# Design review: a minibinder for a bacterial DUF971 domain-containing protein

The binder covers two stretches of this bacterial DUF971 domain-containing protein: an exposed strand edge with nonpolar side chains beside it, and a patch of loops and short helices. The 93-residue binder meets the first with its N-terminal strand and the second with its helices.

Target sequence: MGVNKKTFAKEVSVNTAEQTLTIIWGDGHQTVFPLEGLRKSCPCAVCAGGHENMGKPIDPDIFKKPPTQTWTITNLEEMGNYAVQIYWGDGHNTGIYQWESLRSMCPCDICQPE

Starting binder: NITLPPSLDEEEDEEKKEEYRKRFRQLFKDVKRLLIRLIKKEKKTNDKKLKKIVKDILNFYHEAIRYFKKGDPYRALYLAMNLQDYIQYYLQQ

Backbone model:
């Protein structure tokens, strides 16, 4: 089985001033997520509306919506090689974002040609 | 600015897994207590919506245990944390 470089996160950084989370993938692609969209797309059971919905990728258009507030991230914790847990400044920490889901939701024009 | 370091090596990964197993065991004691309280609430109120939620949570509960027993403590702890939060949410409704 080949390693899928497209969903391998080489580097993850948070820029609070720009309100973005940036991922550099193993294939060299760069994804920039507005923090607003990440918080509003939190995949936990409460946010997603039930455990059958948790962990599922959502429509990347969430990342095009104007921000409603300033968000902070206080910690990132890798869960093995499959996901990252985001600790939000509002105390929310049950959102675990799978790398494969994050790549599928990349909002850039190449990934989302619509 | 927060930067996530690169992937864990095998030794670091096993240490993280053991940390997650310990967290799972401790957390799941609370999950069991919360689940009992939610089932009592469902039976007391006979609420159709809550009955469906309890059924969903029971499936969720068994899934978390299954991942823990088959040696995936990352996924097990993820499920356990979400179980706790989900049960608490409906206890407060």
């Amino acid at each position: 089985m080949g390693v899928n470089k497209k969903t391998f996160a080489k580097e993850v950084s948070v820029n609070t001033a720009e309100q973005t989370l940036t991922i550099i993938w193993g294939d060299g692609h760069q994804t920039v997520f507005p923090l607003e969209g990440l918080r509003k797309s939190c995949p936990c059971a409460v946010c997603a509306g039930g455990h059958e919905n948790m962990g599922k990728p959502i429509d990347p258009d969430i990342f095009k919506k104007p921000p409603t507030q300033t968000w902070t991230i206080t910690n990132l914790e890798e869960m093995g090689n499959y996901a990252v847990q985001i600790y939000w400044g509002d105390g929310h920490n049950t959102g675990i974002y799978q790398w494969e889901s994050l790549r599928s939701m990349c909002p850039c024009d190449i990934c989302q040609p619509e | 600015n927060i930067t996530l370091p690169p992937s864990l090596d095998e030794e670091e990964d096993e240490e993280k897994k053991e940390e997650y197993r310990k967290r799972f065991r401790q957390l799941f004691k609370d999950v069991k207590r919360l689940l009992i309280r939610l089932i009592k609430k469902e039976k007391k109120t006979n609420d159709k919506k809550l009955k469906k939620i309890v059924k969903d949570i029971l499936n969720f509960y068994h899934e978390a245990i299954r991942y823990f027993k088959k040696g995936d403590p990352y996924r097990a702890l993820y499920l356990a944390m979400n179980l706790q939060d989900y049960i608490q949410y409906y206890l407060q409704q």

All structures here are model-generated, and all binding effects are predicted from them rather than measured. Each step mutates the parent, meaning the best design so far.

## E63->P + L79->S + Y86->H

The predicted verdict is a loss. In the parent, Y86 rests against target A45, V46 and G50, while E63 and L79 only graze the target. The variant cannot be placed reliably, so its contacts are unknown. Proline may disturb the second helix. The parent stays.

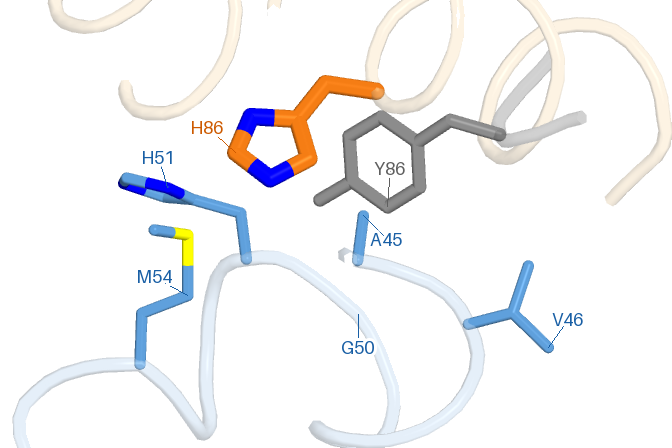
Y86->H near target A45, V46 and G50, with the old side chain gray, the new one orange and target residues blue. Here and below, any dashes link polar atoms that lie close in one sampled model; the description keeps to bonds found in a majority of the models.

## P5->R

Predicted affinity goes up. P5 only brushes target E78, whereas R5 lies against target E11 and forms a salt bridge, a plausible source of the gain. Binder N1, T3 and P6 also gain contacts, although L4 loses its packing against target V12 and W99. R5 is carried forward.

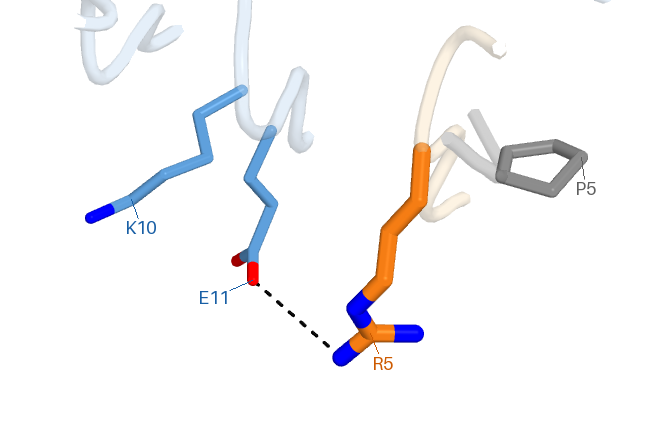
P5->R beside target K10 and E11.

## L4->Q + Y86->L

This pair likely makes a far looser binder and is dropped. The parent's L4 pairs its backbone with target V12 and contacts target L76 and E78, while Y86 covers target A45 and G50. No dependable pose emerges. Polar glutamine may suit the strand site poorly, but losing the aromatic ring could also matter.

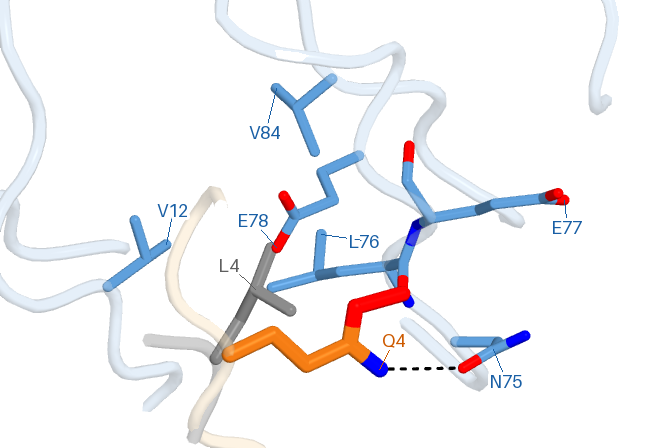
L4->Q among target V12, L76, E78 and V84.

## L4->Y + N82->P

The computed consequence for complex formation is a large loss. The parent's N82 sits against target C44 and M54 and hydrogen-bonds to the target backbone at A45 and T94. Proline cannot donate such bonds and may kink the third helix, while tyrosine may crowd the strand site. The variant's placement is too uncertain to tell, and the parent stays.

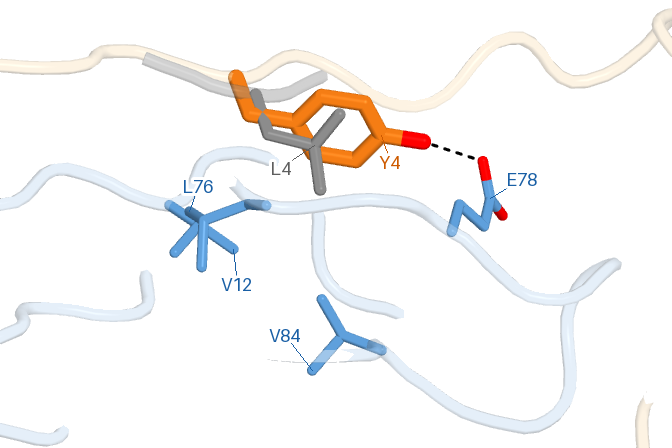
L4->Y among target V12, L76, E78 and V84.

## Y74->F + M81->I

With these in place, the binder is predicted to outbind the parent. F74 keeps target G80, gives up target M79 and gains a backbone hydrogen bond to target Y82. I81 settles against target T94, which methionine only skims, perhaps because a compact, branched side chain fits better. Both are kept, with their shares of the gain unresolved.

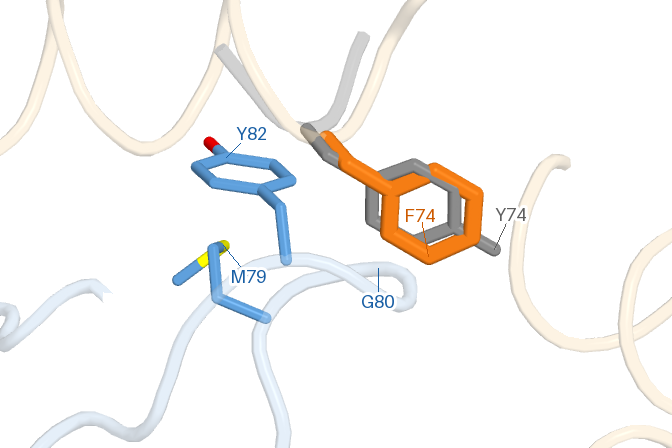
Y74->F beside target M79, G80 and Y82.

## L4->I + D13->L + L79->Y

The modelled verdict is a gain. I4 preserves the backbone pairing and trades side-chain contact with target E78 for V12. L13 reaches target G80 and N81, where aspartate has no lasting contact, and Y79 engages target M54 more fully than leucine. Added nonpolar contact plausibly outweighs the loss of F74's backbone hydrogen bond. All three are carried forward.

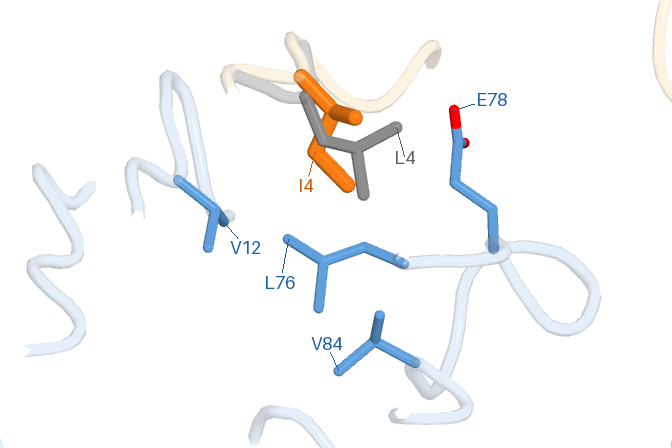
L4->I among target V12, L76, E78 and V84.

## I2->N + R23->Q + F74->L

Predicted affinity goes down. N2 still pairs with the backbone of target V14 but loses isoleucine's packing against that residue and target I73 through L76. Q23 gives up the salt bridge to target E77. L74 keeps its neighbours and adds target Y82, so the first two mutations seem likelier causes. None is kept.

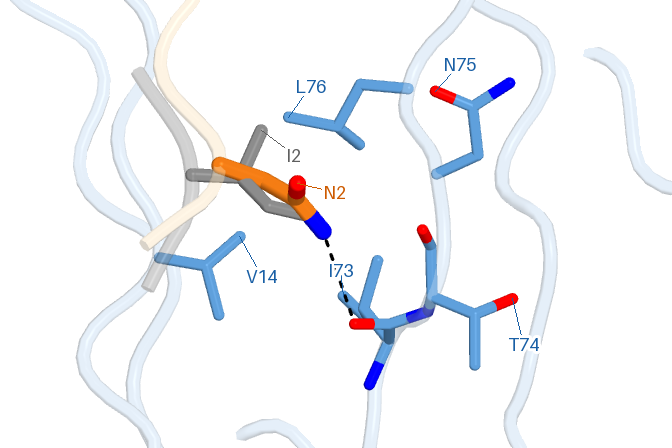
I2->N near target V14, I73, T74 and L76.

## I2->V + I4->Q + R5->M

The binder is expected to be looser than the parent, which stays. The strand slips by one residue: N1 and T3 replace positions 2 and 4 in pairing with target V14 and V12. M5 moves against target V12 and L76, and the salt bridge to target E11 disappears. The altered pattern of polar and nonpolar residues may drive this shift.

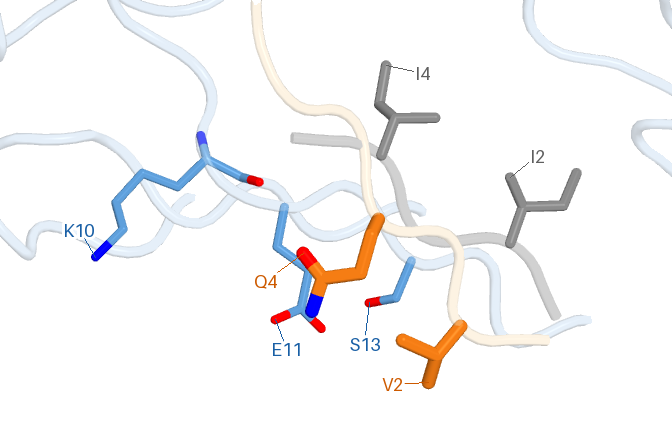
I2->V + I4->Q near target K10, E11 and S13, with the old binder laid onto the new pose.

## I4->E + L8->Y + I81->Y

Modelled complex formation suffers a large loss. E4 leaves target V12 and L76 for E11, and both binder positions 2 and 4 lose their backbone pairing, suggesting that the nonpolar site rejects a charge. Y8 moves from target V3 and F8 to N81, and Y81 from target T94 to M79 and I96. The set is dropped.

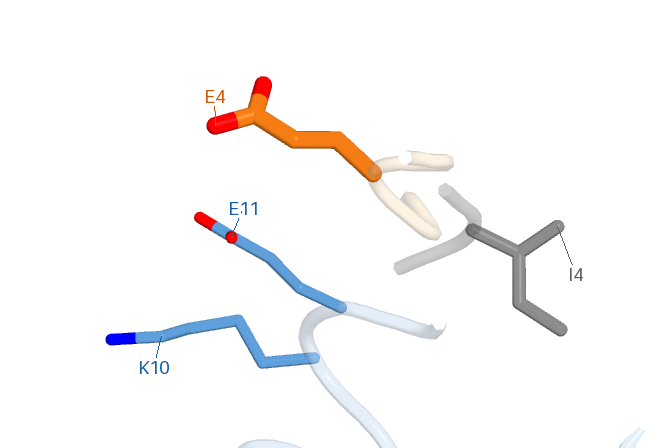
I4->E near target K10 and E11, with the old binder laid onto the new pose.

## K22->R + N59->K + F60->M

This variant is predicted to outbind the parent and replaces it. Position 22 has no lasting contact before or after, K59 just reaches target H51, and M60 keeps target H51 and M54 while releasing A45. Binder Y79 gains a hydrogen bond to target H51, and N82 loses one to target T94. These exchanges do not clearly explain the gain.

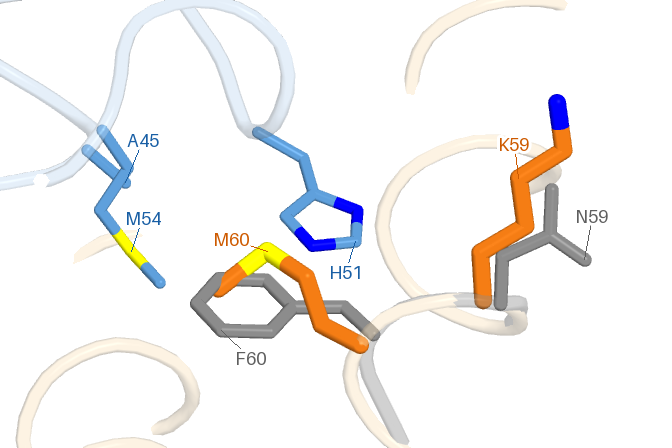
N59->K + F60->M beside target A45, H51 and M54.

## I2->S + S7->K + Y20->H

The predicted verdict is a large loss. S2 loses both isoleucine's packing and its pairing with target V14. K7 trades a backbone hydrogen bond to target E78 for contact with target F8, and H20 keeps target M79 without tyrosine's hydrogen bonds. Binder R5's salt bridge also breaks, consistent with a dislodged strand. The parent stays.

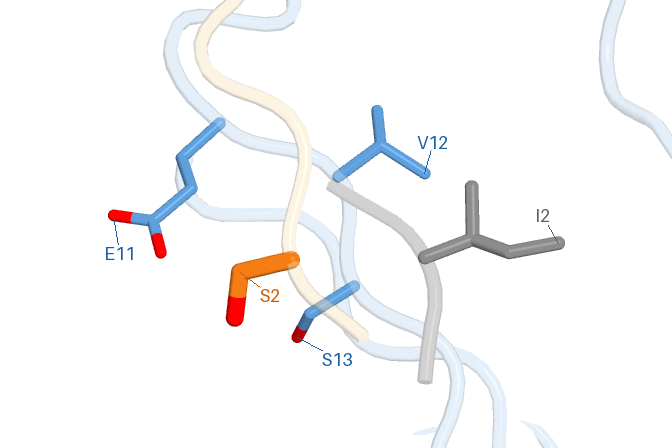
I2->S near target E11, V12 and S13, with the old binder laid onto the new pose.

## T3->W + Y78->F + I81->H

Predicted affinity falls sharply. W3 contacts target S13 instead of E11, and binder R5 loses its salt bridge, perhaps displaced by the bulky ring. H81 only grazes target T94, where isoleucine sits firmly. F78 keeps tyrosine's contacts with target M54 and I96, making it a less obvious cause. None is kept.

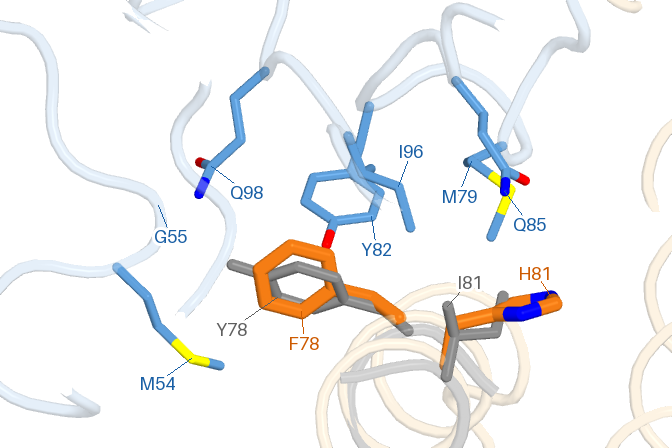
Y78->F + I81->H among target M54, Q85 and I96.

## L8->S

The binder is expected to be neither tighter nor looser. Serine keeps leucine's contact with target F8 and loses target V3, suggesting that the latter contributes little. The parent retains L8.

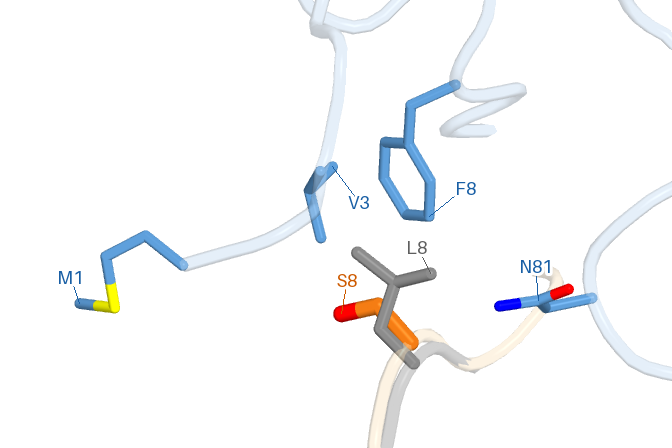
L8->S beside target V3 and F8.

## R5->K + R23->E + Y79->F

The computed result is a large loss in binding. K5 still touches target E11 but forms no salt bridge. E23 loses the bridge to target E77, whose charge it now shares. F79 keeps target M54 but loses target H51, and binder L8 loses its contacts. The missing charge pairs are plausible causes, though neither is isolated. The parent stays.

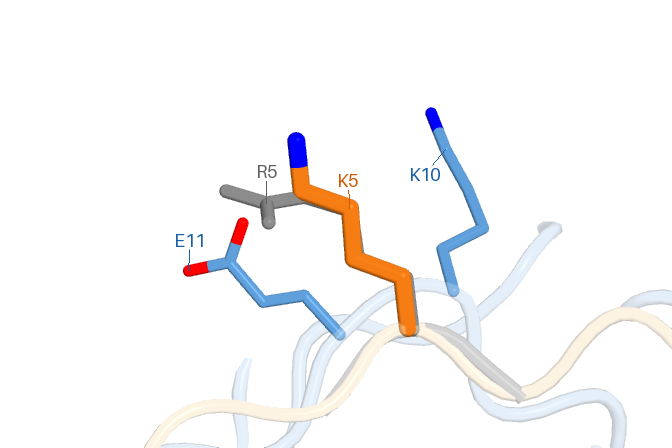
R5->K beside target K10 and E11.

## K16->L + E18->R

With these in place, the binder is predicted to underperform the parent. Neither position holds a lasting contact in the parent, and afterwards L16 merely brushes target G80. Binder S7 loses its hydrogen bond to target E78, and L8 leaves target V3 and F8. The cause is unclear and may be indirect. Both mutations are dropped.

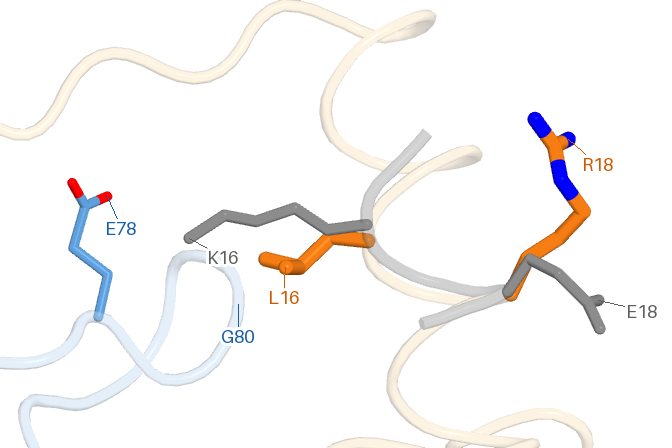
K16->L + E18->R with target E78 and G80.

## Y20->F + L77->M

The modelled verdict is a gain. F20 stays against target M79 while giving up hydrogen bonds to target E77 and E78. M77 also reaches target M79, where leucine has no lasting contact. Better enclosure of that methionine may outweigh the lost hydrogen bonds, which also include those from binder S7 and Y79. Both mutations are kept.

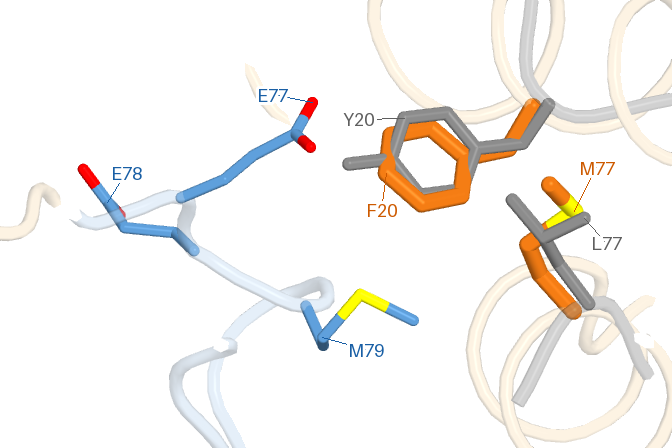
Y20->F + L77->M near target E77, E78 and M79.

## The final design

This last variant is the best overall, with a confidently modelled interface and far better predicted binding than the start. It carries L4->I + P5->R + D13->L + Y20->F + K22->R + N59->K + F60->M + Y74->F + L77->M + L79->Y + M81->I.

Final binder: NITIRPSLDEEELEEKKEEFRRRFRQLFKDVKRLLIRLIKKEKKTNDKKLKKIVKDILKMYHEAIRYFKKGDPFRAMYYAINLQDYIQYYLQQ

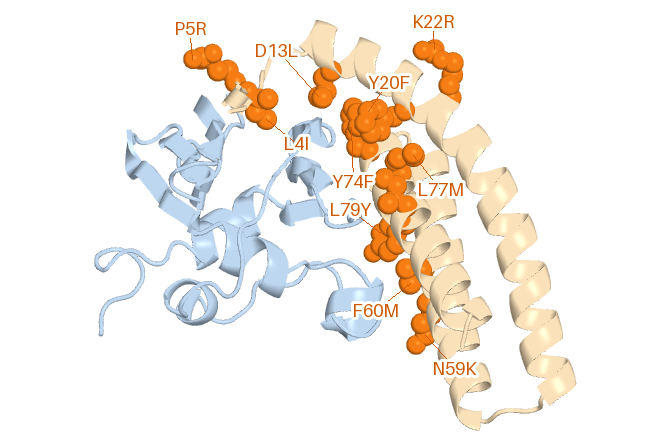
The final complex, with the target pale blue, the binder pale orange and side chains that differ from the start as orange spheres.

## What this target wants from a binder

The predictions favor a strand paired with target V14 and V12, anchored by isoleucines at binder positions 2 and 4. They also favor arginines at 5 and 23, facing target E11 and E77. Among the gains, only P5->R is tested alone.

Along the helices, they favor nonpolar F20, F74 and M77 around target M79, with M60, Y78 and Y79 around target M54 and compact I81 against target T94. Binder N82 supplies a hydrogen bond to the backbone of target A45, and aromatic Y86 covers the adjoining surface. Position 8 tolerates serine, and the hydroxyls at 20 and 74 appear dispensable.

The predictions argue against polar or charged residues at 2 and 4, bulky rings at 3, 4 and 81, removing the positive charge at 23, replacing Y86 with histidine or leucine, and proline within the helices. Each of these warnings comes from combined mutations, so individual blame remains an inference.